# Substitutions in a minibinder against a Streptomyces transcriptional activator domain

The target was a bacterial transcriptional activator domain-containing protein from Streptomyces.

Target sequence: MRCDWTHFLQLVERALPAGPAGLPDLEEALSLVRGRPFGGAPLPWAEPYQQEMPTRIVDVAHTVATYRTASGPHQDLSAARRAVATGLDADQASELIYRDWCRLEHAAGNRQGLHTAITRVQPVNRELDCSLEAETEQLIKELLNDADRSAGRPL

Starting binder sequence: NKIERENRKKFKEVKPMILELFRKLKKKFKREGSGSPAGRAFASFLAEYPSEEALEKELEEAYKRGQYKQYLYKLKKLA

Computed backbone of the complex, before any changes:
Amino acid sequence: MRCDWTHFLQLVERALPAGPAGLPDLEEALSLVRGRPFGGAPLPWAEPYQQEMPTRIVDVAHTVATYRTASGPHQDLSAARRAVATGLDADQASELIYRDWCRLEHAAGNRQGLHTAITRVQPVNRELDCSLEAETEQLIKELLNDADRSAGRPL
Amino acid sequence: NKIERENRKKFKEVKPMILELFRKLKKKFKREGSGSPAGRAFASFLAEYPSEEALEKELEEAYKRGQYKQYLYKLKKLA
Repeated sequence: MRCDWTHFLQLVERALPAGPAGLPDLEEALSLVRGRPFGGAPLPWAEPYQQEMPTRIVDVAHTVATYRTASGPHQDLSAARRAVATGLDADQASELIYRDWCRLEHAAGNRQGLHTAITRVQPVNRELDCSLEAETEQLIKELLNDADRSAGRPL
Repeated sequence: NKIERENRKKFKEVKPMILELFRKLKKKFKREGSGSPAGRAFASFLAEYPSEEALEKELEEAYKRGQYKQYLYKLKKLA
């Protein structure tokens, strides 16, 4: 389903400066976006207008995933995962969103999910004939190293 | 810093790939027209970035956001 872009922008413009209080509006904005998790579904930007739509959707998805992954009263890893799925539907090559996916799975203690995200970002860059961004490589190193320490036995 | 230098190096390798693909698609859809879904998507892209100069300017801004690879992905989907 196509997004009502005017409605999306109205929600986002009032919600982004509100911090975590804006989460209900940001999540409603993401719900207006039609896409498939990690699939090749047509994106709203492929219609004859608004080449900036994927950038704005990714920004909102990243914001929601950040709030919903962070420890504290707003944490909701299922909501973070849904935001990640929406962001990757908007931009299948977004290493920003792949980093958010890695972070949420690490926060969940989901080693299999972390490895899935790492494995899934590789073919995207291979298809583009690109290497990972340095920030993504560094995050993966840090999260895998931390996961190994957590899995190891004390003493 | 080292991470920023490496990211900049990677961007300088990718930017020409995006611009070359943009040129190829301009020729393809000039020849084929824009009646297909891919042709319509490229027409929408071209309306926003009507020249190589306009696209290159956006790529420099997208680099600052860490989101320039989306343009390579979009254009490869239309190829």

All structures, and all judgments of whether binding rose, fell or held, were computed rather than measured.

## 1. M17R + K69H + Y73S + K74M

The predicted effect of M17R + K69H + Y73S + K74M was, in short, much worse binding than the starting baseline. Binder Lys69 had formed a salt bridge with target Glu95 and hydrogen bonds to Asn125 and the Ser131 backbone. Binder Tyr73 had packed against target Gln92, Ala93 and Leu128. The shorter replacements probably could not reach these partners, but the variant had no reliable pose and no substitution could be singled out.

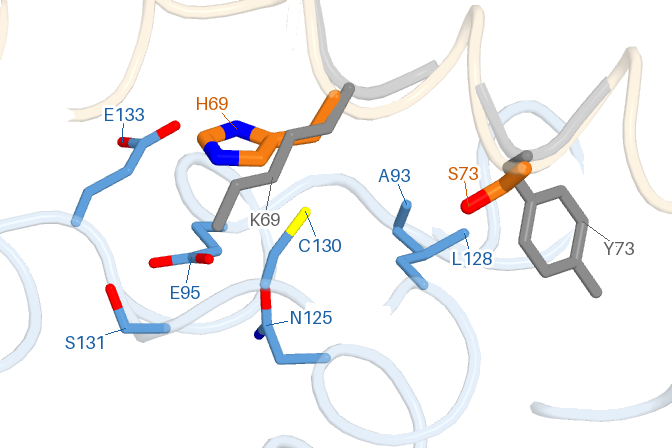
K69H and Y73S overlaid on the earlier pose near target Glu95, Asn125 and Leu128, with old side chains gray, new ones orange and target residues blue. Each close-up shows one of several predicted models, with close polar atoms joined by dashes; the text goes by what most predictions agree on, which may be fewer bonds.

## 2. V14Q

In the computed complex, the V14Q variant bound far less favorably than the baseline. Val14, in the binder's first helix, had rested against target Cys130. With glutamine, no dependable binding arrangement emerged, suggesting that this spot suits a compact nonpolar side chain better than a longer polar one.

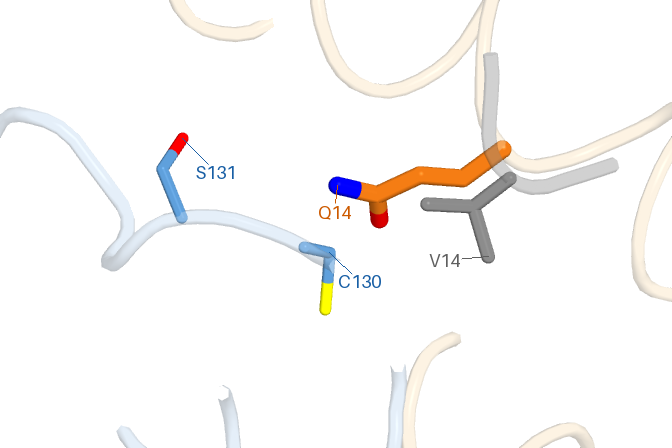
V14Q beside target Cys130 and Ser131.

## 3. K74E

K74E sharply reduced predicted binding. Lys74, in the binder's fourth helix, had lain against target Trp45, whereas the variant could not be placed with confidence. Glutamate offers less hydrocarbon to an aromatic ring, and its charge may have been repelled by nearby target Asp91.

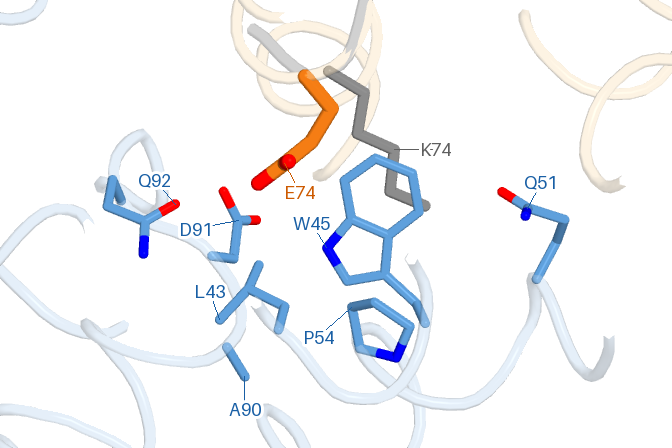
K74E overlaid on the earlier pose near target Trp45, Gln51 and Asp91.

## 4. Q70R

The Q70R variant was expected to bind more strongly than the baseline. Gln70, in the binder's fourth helix, had hydrogen-bonded to target Thr55. Arginine kept that bond, added hydrogen bonds to the side chain and backbone of target Gln51, packed against Pro54 and formed a salt bridge with Asp91. Its length and positive charge apparently let it link a target helix to a neighboring acidic loop. Q70R was carried forward.

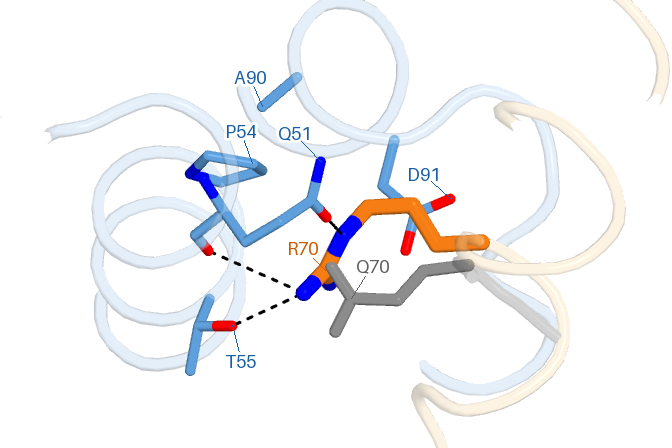
Q70R with target Gln51, Pro54, Thr55 and Asp91.

## 5. A41S

Relative to the baseline, A41S made the predicted interaction stronger. Neither alanine nor serine at this position in the binder's second helix touched the target consistently, so the contacts did not explain the gain. A41S joined Q70R in the baseline.

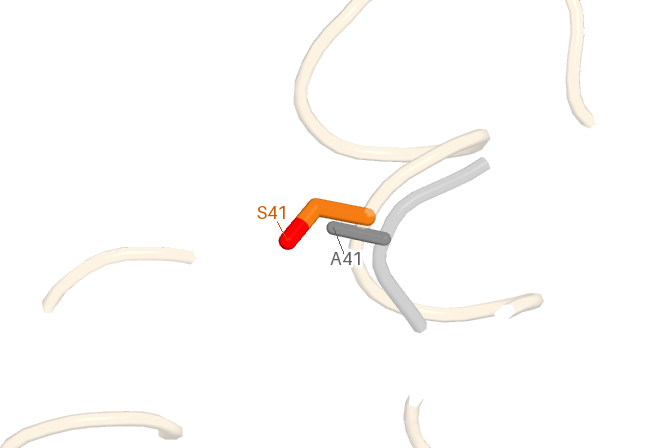
A41S, with no target residue close enough to be drawn.

## 6. M17K + E48Q + R65T + Q67T

The computed verdict on M17K + E48Q + R65T + Q67T was much weaker binding. Binder Lys17 gained a salt bridge with target Asp129, but Gln48 lacked the hydrogen bonds that Glu48 had made to the target backbone from Gln50 to Glu52. Both threonines only grazed the target, giving up the bonds of binder Arg65 and Gln67 to target Thr55. Binder Arg70 also lost its salt bridge. Together, these losses probably outweighed the new charge pair.

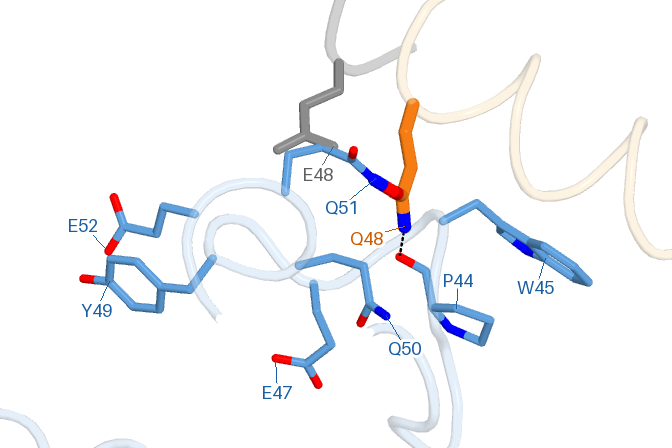
E48Q beside target Tyr49, Gln50, Gln51 and Glu52.

## 7. E48Q + Y49F + Q67S + Y73K

When modelled with the target, the E48Q + Y49F + Q67S + Y73K variant bound far less favorably than the baseline. It had no credible pose. The substitutions removed the binder's Glu48 carboxylate, shortened Gln67 beside target Val58 and Asp59, and took the Tyr73 ring away from target Leu128. Their separate effects were unresolved.

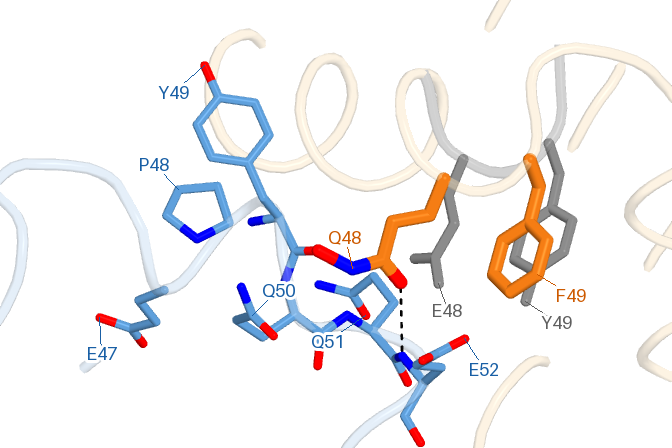
E48Q and Y49F near target Pro48 through Glu52.

## 8. R65A

R65A cut predicted binding substantially. Arg65, in the binder's third helix, had packed against and hydrogen-bonded to target Thr55, while alanine merely brushed Leu96. Binder Glu48 also lost contacts with target Tyr49 and Gln50, suggesting that the long arginine helped to seat the surrounding interface.

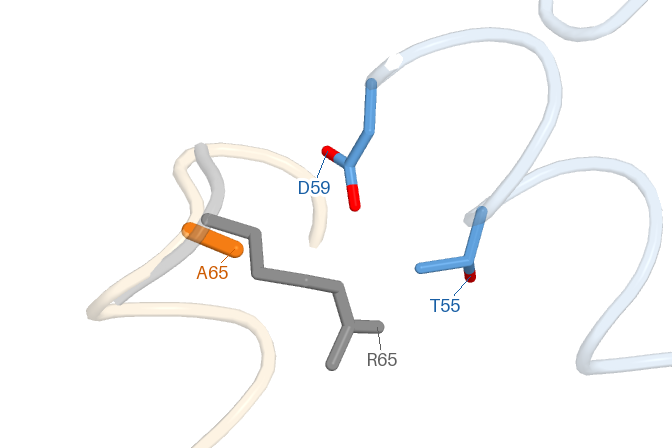
R65A near target Thr55 and Asp59.

## 9. E48Q + Y49H + Q67M + L72F

The E48Q + Y49H + Q67M + L72F variant was expected to bind much more weakly than the baseline. Binder Tyr49 had packed against target Gln51, and binder Leu72 against target Leu128. Altered packing there, or weakened hydrogen bonding at binder positions 48 and 67, could have been responsible, but the pose was too uncertain to tell.

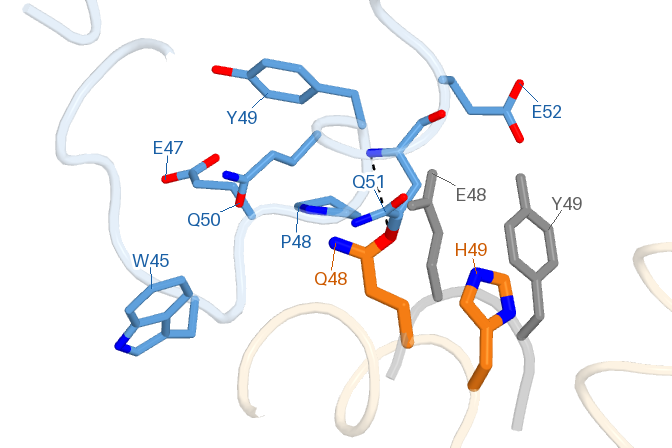
E48Q and Y49H near target Trp45 and Glu47 through Glu52.

## 10. N7R

Compared with the baseline, N7R left the predicted interaction far weaker. Asn7, in the binder's first helix, had hydrogen-bonded to the backbone of target Ala134 and Glu135. Arginine made only glancing contact with Glu135, and binder Lys10 lost its salt bridge to target Glu137. A short amide seemed to fit this close approach better than a long cation, despite the acidic surroundings.

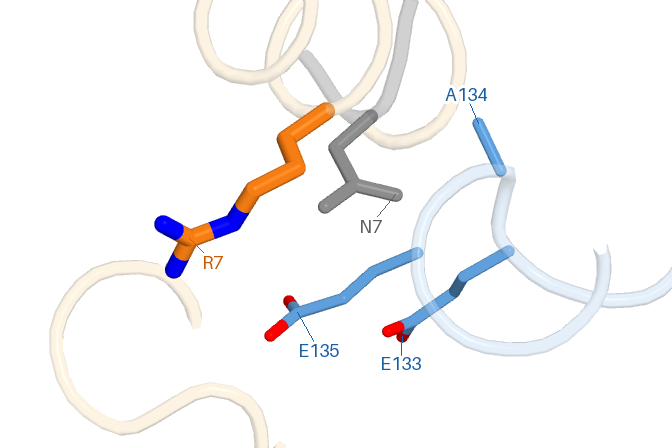
N7R beside target Glu133, Ala134 and Glu135.

## 11. E48Y

In a word, the prediction for E48Y was worse. Tyrosine, in the binder's second helix, packed against target Pro48 and Gln51 and hydrogen-bonded to the Pro48 backbone, but lost glutamate's bonds to the backbone from Gln50 to Glu52. That stretch leads into a target helix, where exposed backbone NH groups would be expected to favor a carboxylate.

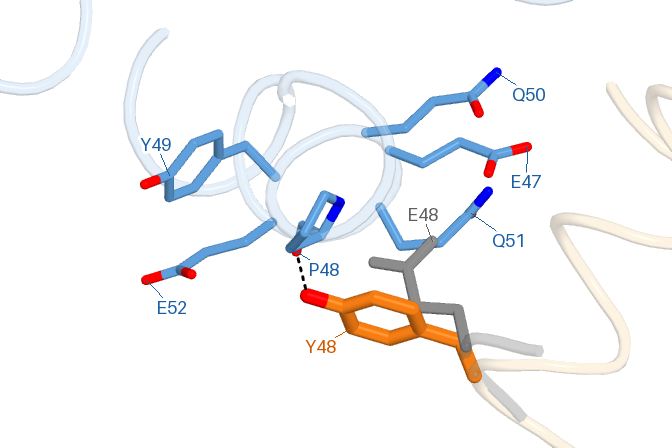
E48Y with target Pro48, Gln50, Gln51 and Glu52.

## 12. E48L

In the modelled complex, the E48L variant bound less favorably than the baseline. Leucine retained only packing against target Gln51, and binder Arg65 and Gln67 lost their hydrogen bonds to target Thr55. As with tyrosine, hydrophobic contact apparently could not replace glutamate's bonds to the backbone.

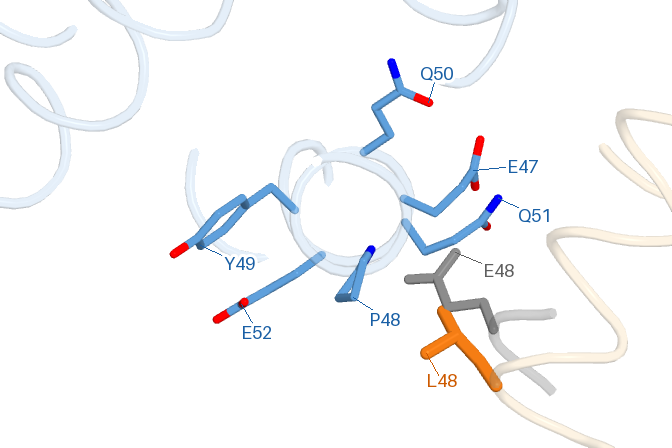
E48L with target Gln50, Gln51 and Glu52.

## 13. K10F + M17N + R65T + G66V

K10F + M17N + R65T + G66V greatly lowered predicted binding. No trustworthy pose was obtained. Phenylalanine could reproduce neither the salt bridge from binder Lys10 to target Glu137 nor its hydrogen bond to the Leu132 backbone. Shortening binder Arg65 may also have contributed, as R65A had suggested, and valine may have strained the loop at binder Gly66.

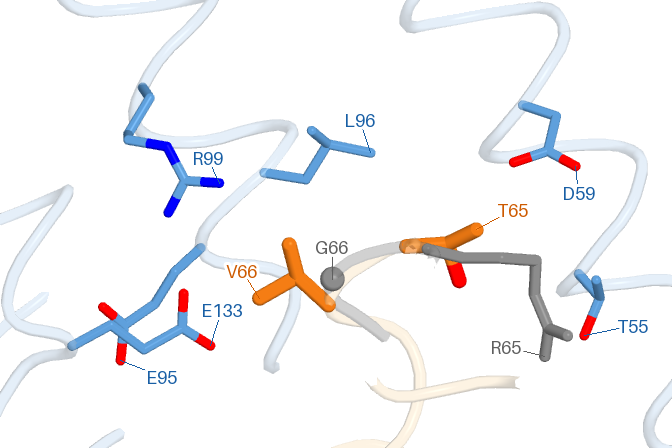
R65T and G66V overlaid on the earlier pose near target Thr55, Asp59 and Leu96.

## 14. K9E + F22Y + E52D + K74F

The K9E + F22Y + E52D + K74F variant was expected to show stronger binding than the baseline. Binder Lys74 by then only skimmed target Gln51, whereas Phe74 packed against target Tyr49. Binder Ser44 gained a hydrogen bond to that tyrosine's backbone and binder Tyr73 gained one to target Gln92, although binder Glu48 lost some contacts.

Binder positions 9, 22 and 52 had no persistent target contact before or after. Aromatic packing by Phe74 was therefore a plausible explanation, but it was not tested alone. All four substitutions entered the baseline.

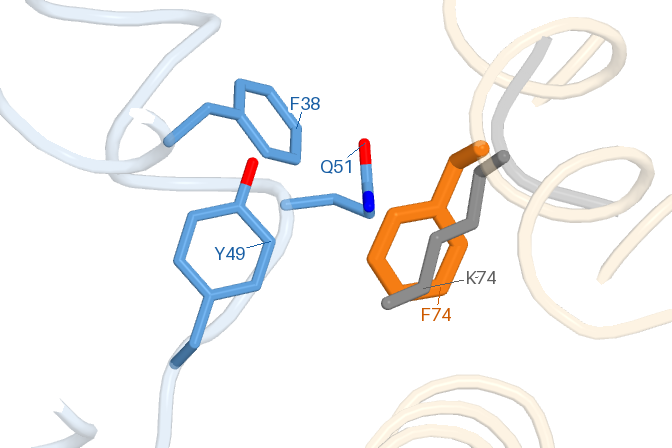
K74F with target Phe38, Tyr49 and Gln51.

## 15. E48Q + Y49F + S51N + Q67H

Against the new baseline, E48Q + Y49F + S51N + Q67H made the predicted interaction much weaker. Binder His67 hydrogen-bonded to target Asp59, but Gln48 lost glutamate's bonds to the target backbone and Phe49 scarcely reached target Gln51. Binder position 51 remained out of steady contact. Loosening around target Gln51 was a likely contributor, though no single substitution could be blamed.

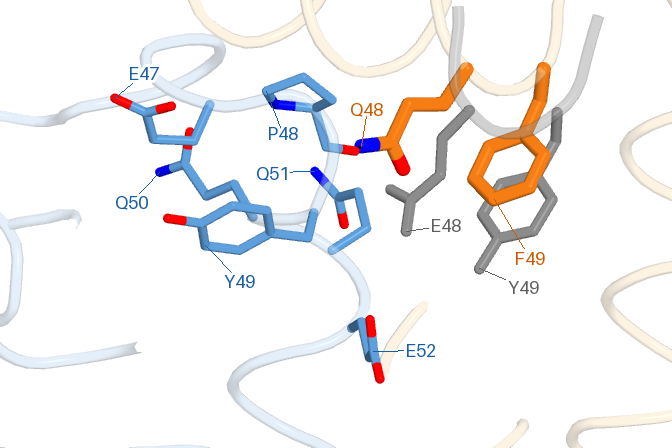
E48Q and Y49F near target Tyr49, Gln50, Gln51 and Glu52.

## 16. S44K

The predicted effect of S44K was essentially neutral. In the binder's second helix, lysine traded serine's hydrogen bond to the target Tyr49 backbone for a salt bridge with target Glu47. Binder Phe74 shifted from target Tyr49 to Gln50. The exchanges appeared to balance, and the baseline kept Ser44.

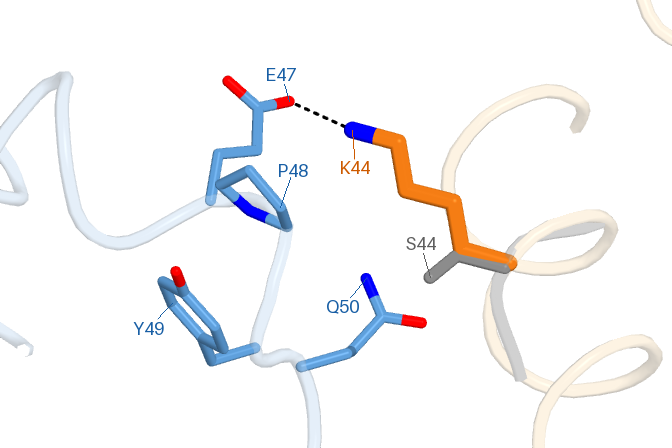
S44K near target Glu47, Tyr49 and Gln50.

## 17. Q67Y

In the computed complex, the Q67Y variant bound far less favorably than the baseline. Gln67, in the binder's fourth helix, had packed against target Val58, while tyrosine lay against Thr55 instead. Binder Phe45 and Glu48 lost contacts along target Gln50 to Glu52, so the bulky ring may have displaced the binder.

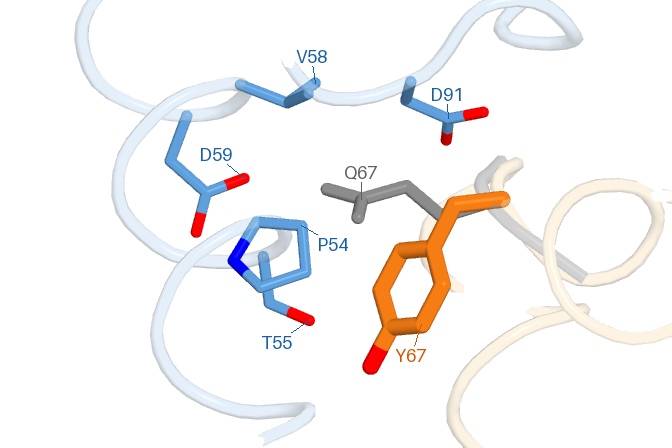
Q67Y near target Thr55, Val58 and Asp59.

## 18. Q67S

Q67S caused a large drop in predicted binding. Serine made no lasting target contact and was presumably too short to reach target Val58. Binder Lys69 also stopped packing against target Leu128, and binder Tyr73 lost its hydrogen bond to target Gln92.

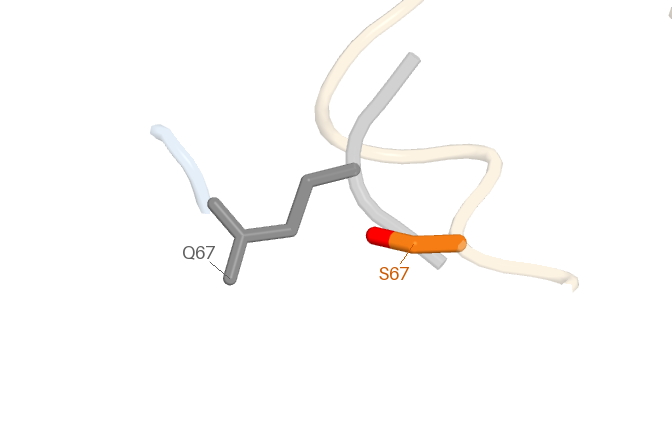
Q67S with the old binder overlaid on the new pose and no target residue close enough to be drawn.

## 19. Q67H

The Q67H variant was expected to bind more weakly than the baseline. Histidine kept the packing against target Val58 and added contact with Thr55 and a hydrogen bond to Asp59. Binder Arg65 also gained a salt bridge with Asp59. However, Arg65 lost its packing against target Thr55, binder Arg70 its hydrogen bond to Thr55, and binder Glu48 its bond to the target Glu52 backbone. Glutamine's flexible, medium-length chain apparently accommodated its neighbors better than either ring or serine.

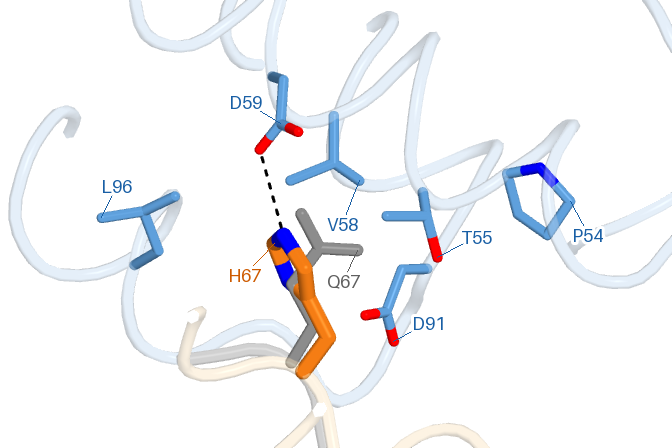
Q67H with target Thr55, Val58 and Asp59.

## Final design and target preferences

The best design was the baseline from step 14, which carried K9E + F22Y + A41S + E52D + Q70R + K74F. It was predicted to bind far better than the starting design, with a confidently modelled interface.

Final binder sequence: NKIERENREKFKEVKPMILELYRKLKKKFKREGSGSPAGRSFASFLAEYPSDEALEKELEEAYKRGQYKRYLYFLKKLA

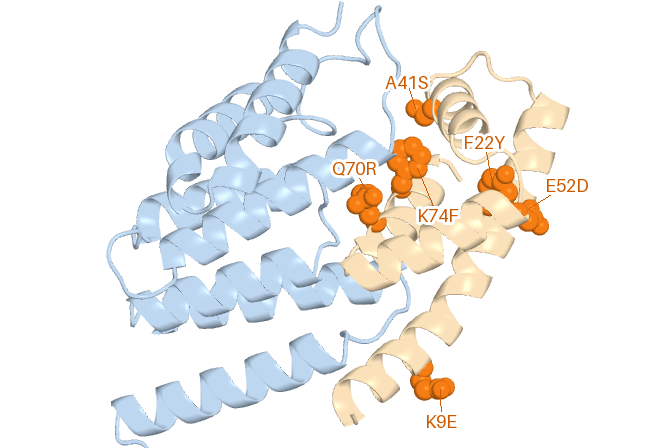
The final complex, with the target pale blue, the binder pale orange and side chains that differ from the start as orange spheres.

Around target Gln50 to Asp59, the predictions favored a carboxylate at binder position 48 for the exposed backbone, arginine at 65 against Thr55, glutamine at 67 against Val58, and arginine at 70 reaching across to Asp91. Along target Cys130 to Glu137, they favored a short amide at binder position 7 and a compact hydrophobe at 14.

Binder Lys10 and Lys69 paired with target Glu137 and Glu95, binder Leu72 and Tyr73 covered target Leu128, and binder Phe74 met target Tyr49, but these side chains were assessed only in combinations. Serine at binder position 41 was preferred for reasons the contacts did not reveal, and position 44 accepted serine or lysine.

The predictions disfavored a negative charge at binder position 74, leucine or tyrosine at 48, truncation at 65, a ring or a very short side chain at 67, and longer polar side chains at 7 and 14. New contacts generally did not pay when they came at the expense of established ones around target Gln51 and Thr55.